# Side-chain substitutions in a nanobody against stage III sporulation protein D

Target, stage III sporulation protein D from the Terrabacteria group: MRTSIVNRVLNEAYYIITTHKTIRQIAKVFNVSKSTVHKDLHERLLEIDKNLYMEVDKILKHHIEVRHLRGGEATKKKYLKLK

Starting nanobody: QVQLVESGGGLVQAGDSLRLSCAASGRTSSISMSAWFRQAPGKEREFVAAILSSIDLTYYADSVRGRFTISKDNAKNTVNLRMNSLKSEDTAIYYCAASDSNNIYSASDPSLYDYWGQGTQVTVSS

Folding the sequences together gives this model.
């Protein structure tokens, strides 16, 4: 893996760990596509540093949970009441 | 070749603010990361703060986080350190440093910095 890619991935990892920004926000800051950031933080980071990957993965999983709650909140409230 | 010149040091009271500047000249396009280090008498040089050239990504030593702000001015080829709420333990010679490394996680390692200024004295009296 090229040094320039390794450094970008590590800088993205530091940025998300310290700011908790979303993939969309990181892509804007680093001037790369959302798909590039997604690959950087899911595939490339795991290859580079497993401990940073696990820390970033926790943040990203929380973003997914919050997005599902926001996007399907009315539907989820309906089903929760039936339970 | 890159040359770095610090300015803005001086004698201040505890609680005061001070702004340091680092002017870069020469092949400044090779600089990917800039940093401030400091050295008190009888102590090892310690990392203070760093900033990447390409994006506004910063890293701070725990001892200065929340009090100091590193920033850059690309038009003037300067890197600045605004120091608020100064304490006597901030007394040191402050050095500007530059590296072609673009890795924020290595920012605290002085061996990665190829260019160093001569330093500017900051003295904080109680």
């Amino acid at each position: 893996m090229r040094t320039s890619i390794v450094n970008r991935v590590l800088n993205e990892a530091y940025y998300i760990i310290t700011t908790h920004k979303t993939i969309r926000q990181i892509a804007k800051v680093f001037n790369v596509s959302k798909s590039t950031v997604h690959k950087d933080l899911h595939e490339r980071l795991l290859e580079i540093d497993k401990n940073l990957y696990m820390e970033v993965d926790k943040i990203l999983k929380h973003h997914i949970e919050v997005r599902h709650l926001r996007g399907g909140e009315a539907t989820k409230k309906k089903y929760l009441k039936l339970k | 070749q890159v040359q770095l010149v610090e300015s803005g040091g001086g004698l201040v009271q505890a609680g005061d603010s001070l702004r340091l500047s680092c002017a870069a000249s020469g092949r400044t396009s090779s600089i990917s990361m800039s940093a401030w280090f400091r050295q008190a008498p009888g102590k090892e040089r310690e990392f203070v703060a760093a900033i990447l050239s390409s994006i506004d990504l910063t890293y701070y030593a725990d001892s200065v986080r929340g009090r100091f702000t590193i920033s850059k001015d690309n038009a003037k080829n300067t890197v600045n350190l605004r120091m608020n709420s100064l304490k006597s333990e901030d007394t040191a010679i402050y050095y500007c440093a530059a590296s072609d490394s673009n890795n924020i996680y290595s920012a605290s390692d002085p061996s990665l910095y190829d260019y160093w200024g001569q330093g500017t004295q900051v003295t904080v009296s109680s």

The site was a helical surface formed by target residues N7, L10, N11, Y14, Y15, T18, V29, F30 and L52. The nanobody met it with two loops, CDR2 and CDR3. Residues are numbered sequentially along each chain, not by an antibody scheme.

All structures and binding changes were computed, and none was measured. Each mutant was made from, and compared with, the working design, meaning the best one found so far.

## 1. L57F

In the binder's CDR2, L57 packed against target N11, Y14 and Y15. Replacing it with phenylalanine was predicted to weaken binding greatly.

The mutant could not be placed reliably on the target. A rigid aromatic ring may have fitted poorly into the space that leucine filled among these residues.

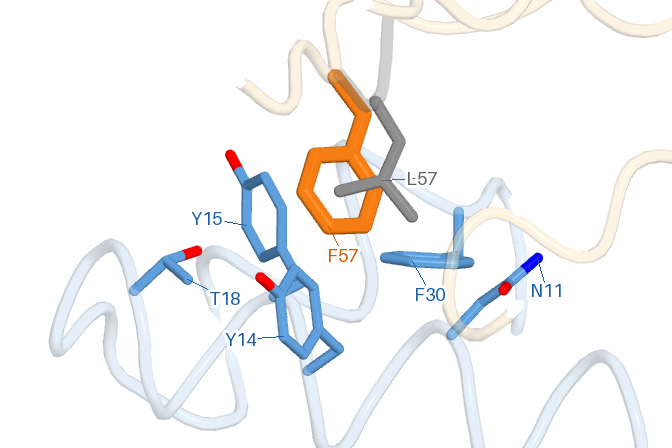
Binder substitution L57F near target N11, Y14, Y15, T18 and F30, with the old side chain gray, the new one orange and target residues blue. Dashes in these pictures mark polar contacts in a single prediction; the discussion ignores those that don't recur across predictions.

## 2. T58P, D100E and Y105L

The backbone of binder T58, in CDR2, hydrogen-bonded to target Y14. In CDR3, D100 had no stable contact, while Y105 lay against target L10, Y14 and L52 and hydrogen-bonded to the Y14 backbone. The triple mutant was predicted to bind better and became the working design.

Both hydrogen bonds were lost. P58 only grazed Y14, E100 made no lasting contact, and L105 kept the packing on L10 and Y14. The binder's own L52, in CDR2, now packed against target N11. Proline restricts the backbone and may have settled CDR2 closer to the helix, although no one substitution could be credited.

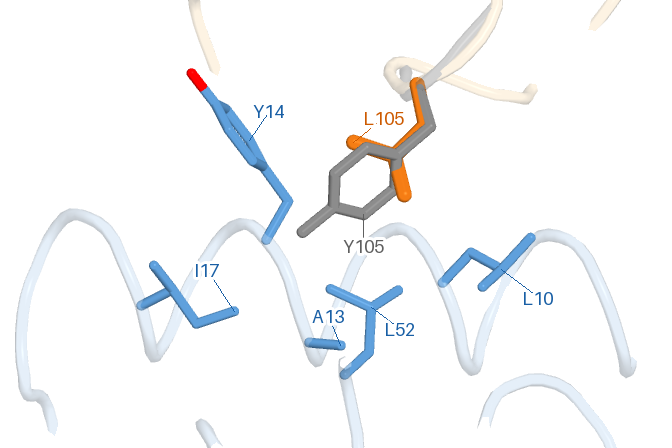
Binder substitution Y105L beside target L10, A13, Y14, I17 and L52.

## 3. S54N

Binder S54 lay in CDR2 without a persistent target contact. With asparagine there, predicted affinity was essentially unchanged, and serine was retained.

N54 did not engage the target either, so exchanging one small polar residue for another probably mattered little.

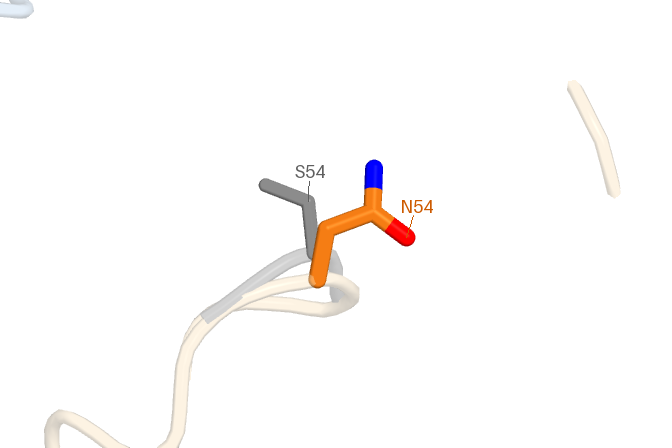
Binder substitution S54N, with no target residue close enough to draw.

## 4. S101N

Binder S101, in CDR3, also lacked a stable contact. The change to asparagine was predicted to strengthen binding, and it joined T58P, D100E and Y105L in the working design.

N101 formed no steady contact, so the contacts did not explain the gain. An indirect effect on loop shape was possible.

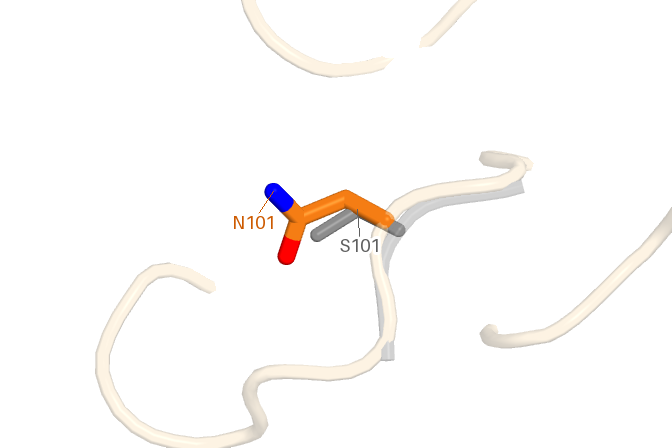
Binder substitution S101N, with no target residue close enough to draw.

## 5. P58T, N102D and S106R

Binder P58 lightly touched target Y14. In CDR3, the N102 backbone hydrogen-bonded to target N11, and S106 had no regular partner. Predicted affinity decreased with these three substitutions.

T58 recovered its backbone bond to Y14. D102 kept the bond to N11, and both it and binder N101 bonded to target N7, while R106 found no partner. Binder L52, however, no longer packed on N11. That packing may have been worth more than the added hydrogen bonds, which must compete with water.

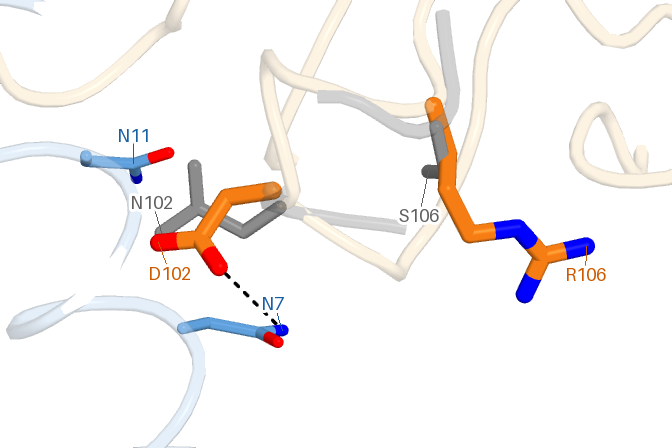
Binder substitutions N102D and S106R, with target N7 and N11.

## 6. L52V, I55M and P58F

All three positions were in CDR2, where binder L52 rested on target N11, I55 rested on F30, and P58 brushed Y14. This mutant was predicted to bind much worse.

No dependable binding geometry emerged. Valine shortened one packing side chain, methionine made another more flexible, and phenylalanine removed proline's backbone restraint. Any of these could have disturbed the loop's fit.

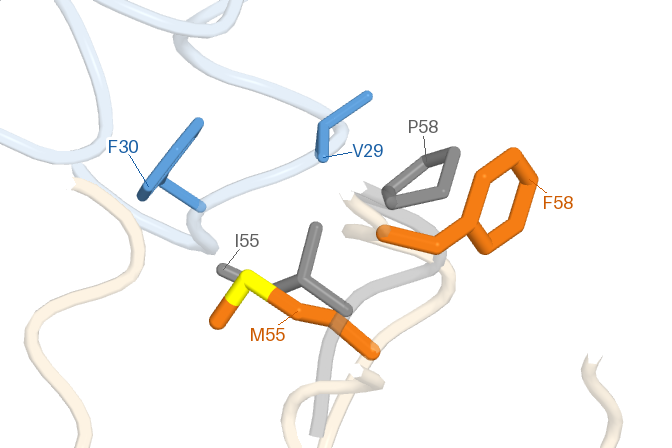
Binder substitutions I55M and P58F, with target V29 and F30.

## 7. P58T, N102D and S111R

Binder P58, at the edge of target Y14, and N102, bonded through its backbone to N11, were changed again. The third substitution replaced S111, a CDR3 residue with no steady contact. Predicted affinity decreased sharply.

As in mutant 5, binder D102 and N101 bonded to target N7, the backbone bond to N11 survived, and binder L52 lost its packing. This time T58 only skimmed Y14. R111 made no stable contact, so the reason for the steeper decline was unclear. In neither mutant did the new bonds to N7 appear to repay the losses.

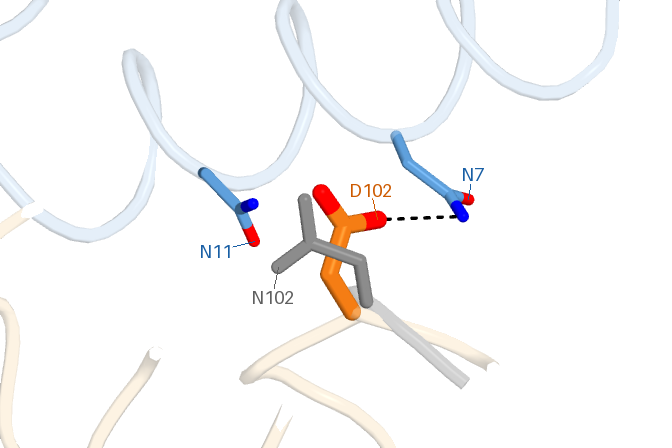
Binder substitution N102D beside target N7 and N11.

## 8. D56T, L57M and N102L

In CDR2, binder D56 made glancing contact with target Y15, and L57 packed on N11, Y14 and Y15. N102 supplied a backbone bond from CDR3 to N11. Together, the substitutions were predicted to weaken binding severely.

M57 retained all of leucine's partners, but T56 lost touch with Y15. L102 gave up the bond to N11 and merely brushed target N7. Placing a hydrocarbon side chain by this polar patch was a plausible cause, though the other changes may have contributed.

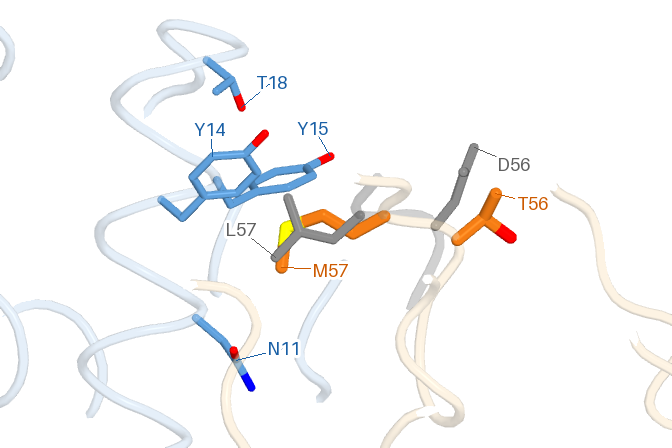
Binder substitutions L57M and D56T near target N11, Y14, Y15 and T18.

## 9. L57W, I104S and L105Q

Each of these binder residues touched target Y14. L57 also met N11 and Y15, and L105 met L10. I104, in CDR3, both packed on N11 and bonded to it through the backbone. The mutant was predicted to bind far worse.

Its position on the target was uncertain. Tryptophan probably crowded position 57, while serine and glutamine would have removed nonpolar cover from the Y14 ring. These effects could not be separated.

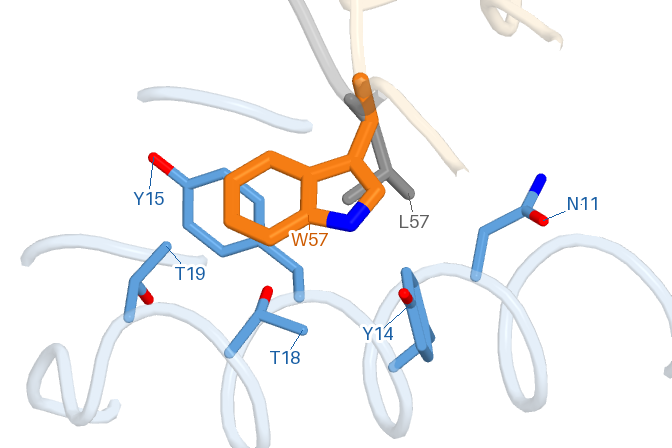
Binder substitution L57W, laid onto the earlier design's pose, with target N11, Y14, Y15, T18 and T19.

## 10. N102S

Here binder N102, whose backbone bonded to target N11, was changed alone. Serine was predicted to weaken binding.

S102 preserved that bond and added one to target N7, so the contacts did not account for the decline. Asparagine may have supported the loop's shape better. As with D102, a bond to N7 came with no predicted benefit.

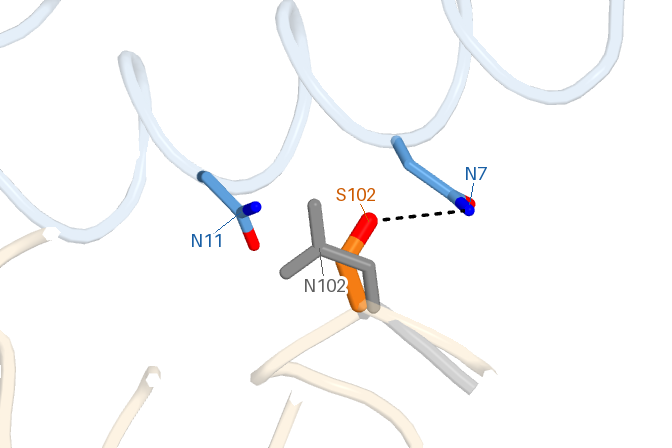
Binder substitution N102S beside target N7 and N11.

## 11. I55Y

Binder I55 packed from CDR2 against target F30. When it became tyrosine, predicted affinity decreased steeply.

Y55 still met F30 and also reached target V29. Broader contact evidently did not mean a better fit. The large ring and its polar hydroxyl may have suited this nonpolar patch less well than compact isoleucine.

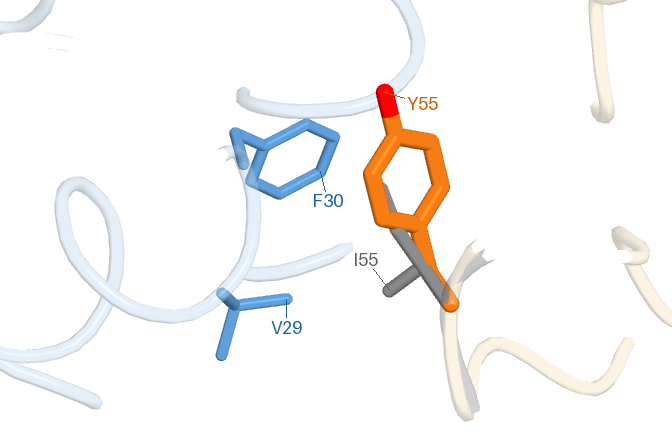
Binder substitution I55Y, with the old binder laid onto the new pose, beside target V29 and F30.

## 12. I104T

Binder I104 packed against target N11 and Y14 and made a backbone bond to N11. Threonine alone was predicted to weaken binding drastically.

The model gave no trustworthy arrangement for the complex. Threonine branches as isoleucine does, but is smaller and carries a hydroxyl. The position therefore seemed to need nonpolar bulk, consistent with the result for mutant 9, which contained I104S.

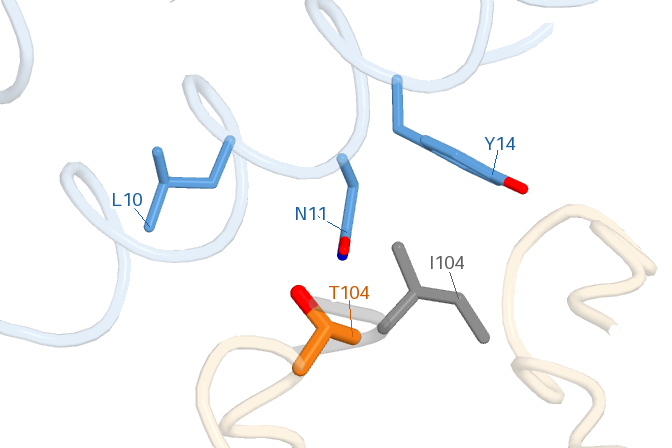
Binder substitution I104T, laid onto the earlier design's pose, with target L10, N11 and Y14.

## 13. L52F, L57R and L105I

Three binder leucines were replaced: L52 on target N11, L57 on N11, Y14 and Y15, and L105 on L10 and Y14. The resulting mutant was predicted to bind much worse.

It had no well-defined placement. Burying arginine's charge at position 57 would probably have been costly, but the larger ring at 52 or the shifted branch at 105 could also have spoiled the packing.

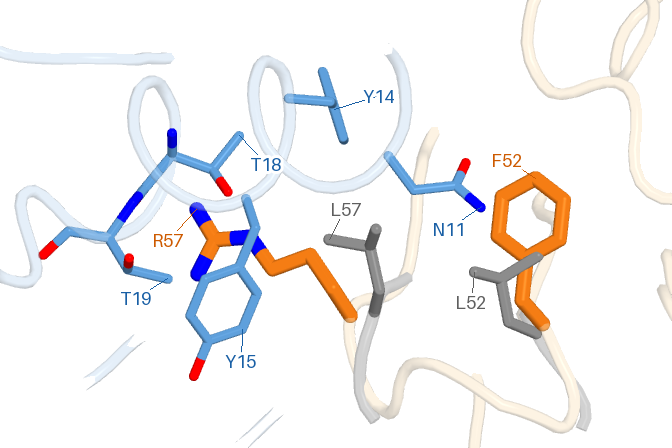
Binder substitutions L57R and L52F, laid onto the earlier design's pose, with target N11, Y14, Y15, T18 and T19.

## 14. I55N, N102R and N103P

Binder I55 lay on target F30, and the N102 backbone bonded to N11. Its CDR3 neighbor N103 lightly touched target N7, L10 and N11. A large decrease in predicted affinity followed these substitutions.

The new contacts could not be assigned with confidence. Asparagine was probably a poor partner for F30. Proline, which lacks a backbone NH and limits rotation, may have distorted the segment that bonded to N11, as might the bulky arginine.

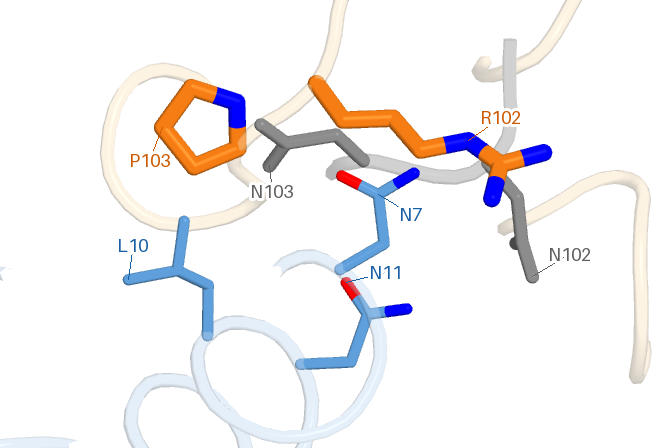
Binder substitutions N103P and N102R near target N7, L10 and N11.

## 15. I55T, Y59F and L105M

In CDR2, binder I55 packed on target F30 and Y59 on Y14, while L105 in CDR3 covered L10 and Y14. This combination was predicted to weaken binding greatly.

Again, no reliable complex was obtained. Y59F removed only a hydroxyl, and L105M kept a nonpolar side chain. I55T was thus a reasonable suspect, since it reduced the hydrocarbon facing F30, but it was not tested alone.

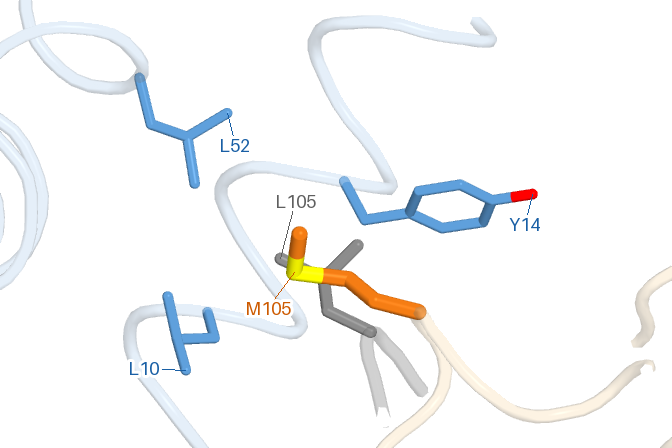
Binder substitution L105M beside target L10, Y14 and L52.

## 16. P58M

Binder P58 had only marginal contact with target Y14. The methionine mutant was predicted to bind worse.

M58 formed a backbone hydrogen bond to Y14, but binder L52 lost its packing on target N11, as it had in both P58T mutants. This single substitution supported the inference that proline helped by shaping CDR2, with little need to touch the target itself.

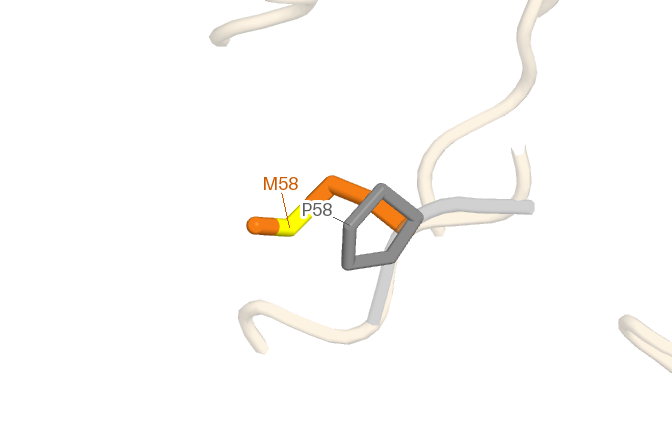
Binder substitution P58M, with no target residue close enough to draw.

## The best design and what the target favors

Mutant 4, carrying T58P, D100E, S101N and Y105L, was the best overall. It was predicted to bind far better than the starting nanobody, although its modelled interface was only moderately certain.

Final sequence: QVQLVESGGGLVQAGDSLRLSCAASGRTSSISMSAWFRQAPGKEREFVAAILSSIDLPYYADSVRGRFTISKDNAKNTVNLRMNSLKSEDTAIYYCAASENNNILSASDPSLYDYWGQGTQVTVSS

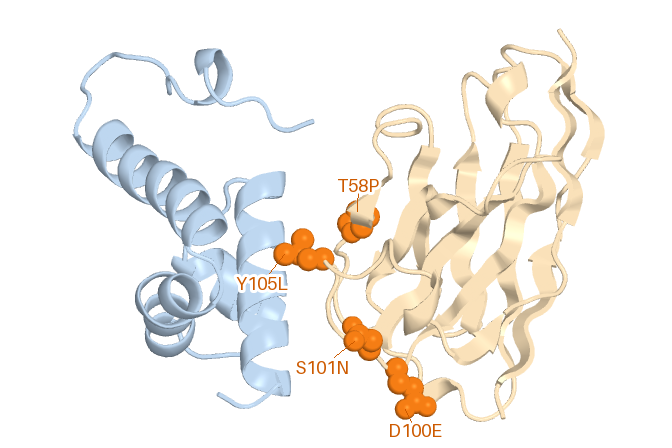
The final complex, with the target pale blue, the binder pale orange and side chains that differ from the start shown as orange spheres.

The predictions favored close, largely nonpolar packing around target Y14 and N11. Binder L57 and I104 met both residues, L52 met N11, Y59 met Y14, and L105 bridged Y14 and L10. L57 also reached target Y15, and I55 covered F30. Single substitutions gave the clearest support for medium-sized aliphatic side chains at binder positions 55, 57 and 104. The leucines at 52 and 105 and the tyrosine at 59 were varied only in combinations, so their requirements were less certain.

The predictions also favored backbone hydrogen bonds from binder 102 and 104 to target N11, asparagine at 101 and 102, and proline at 58. They argued against aromatic rings at binder 55 or 57, a small polar residue at 104, and pursuing extra hydrogen bonds to target N7 or Y14 at the expense of existing packing.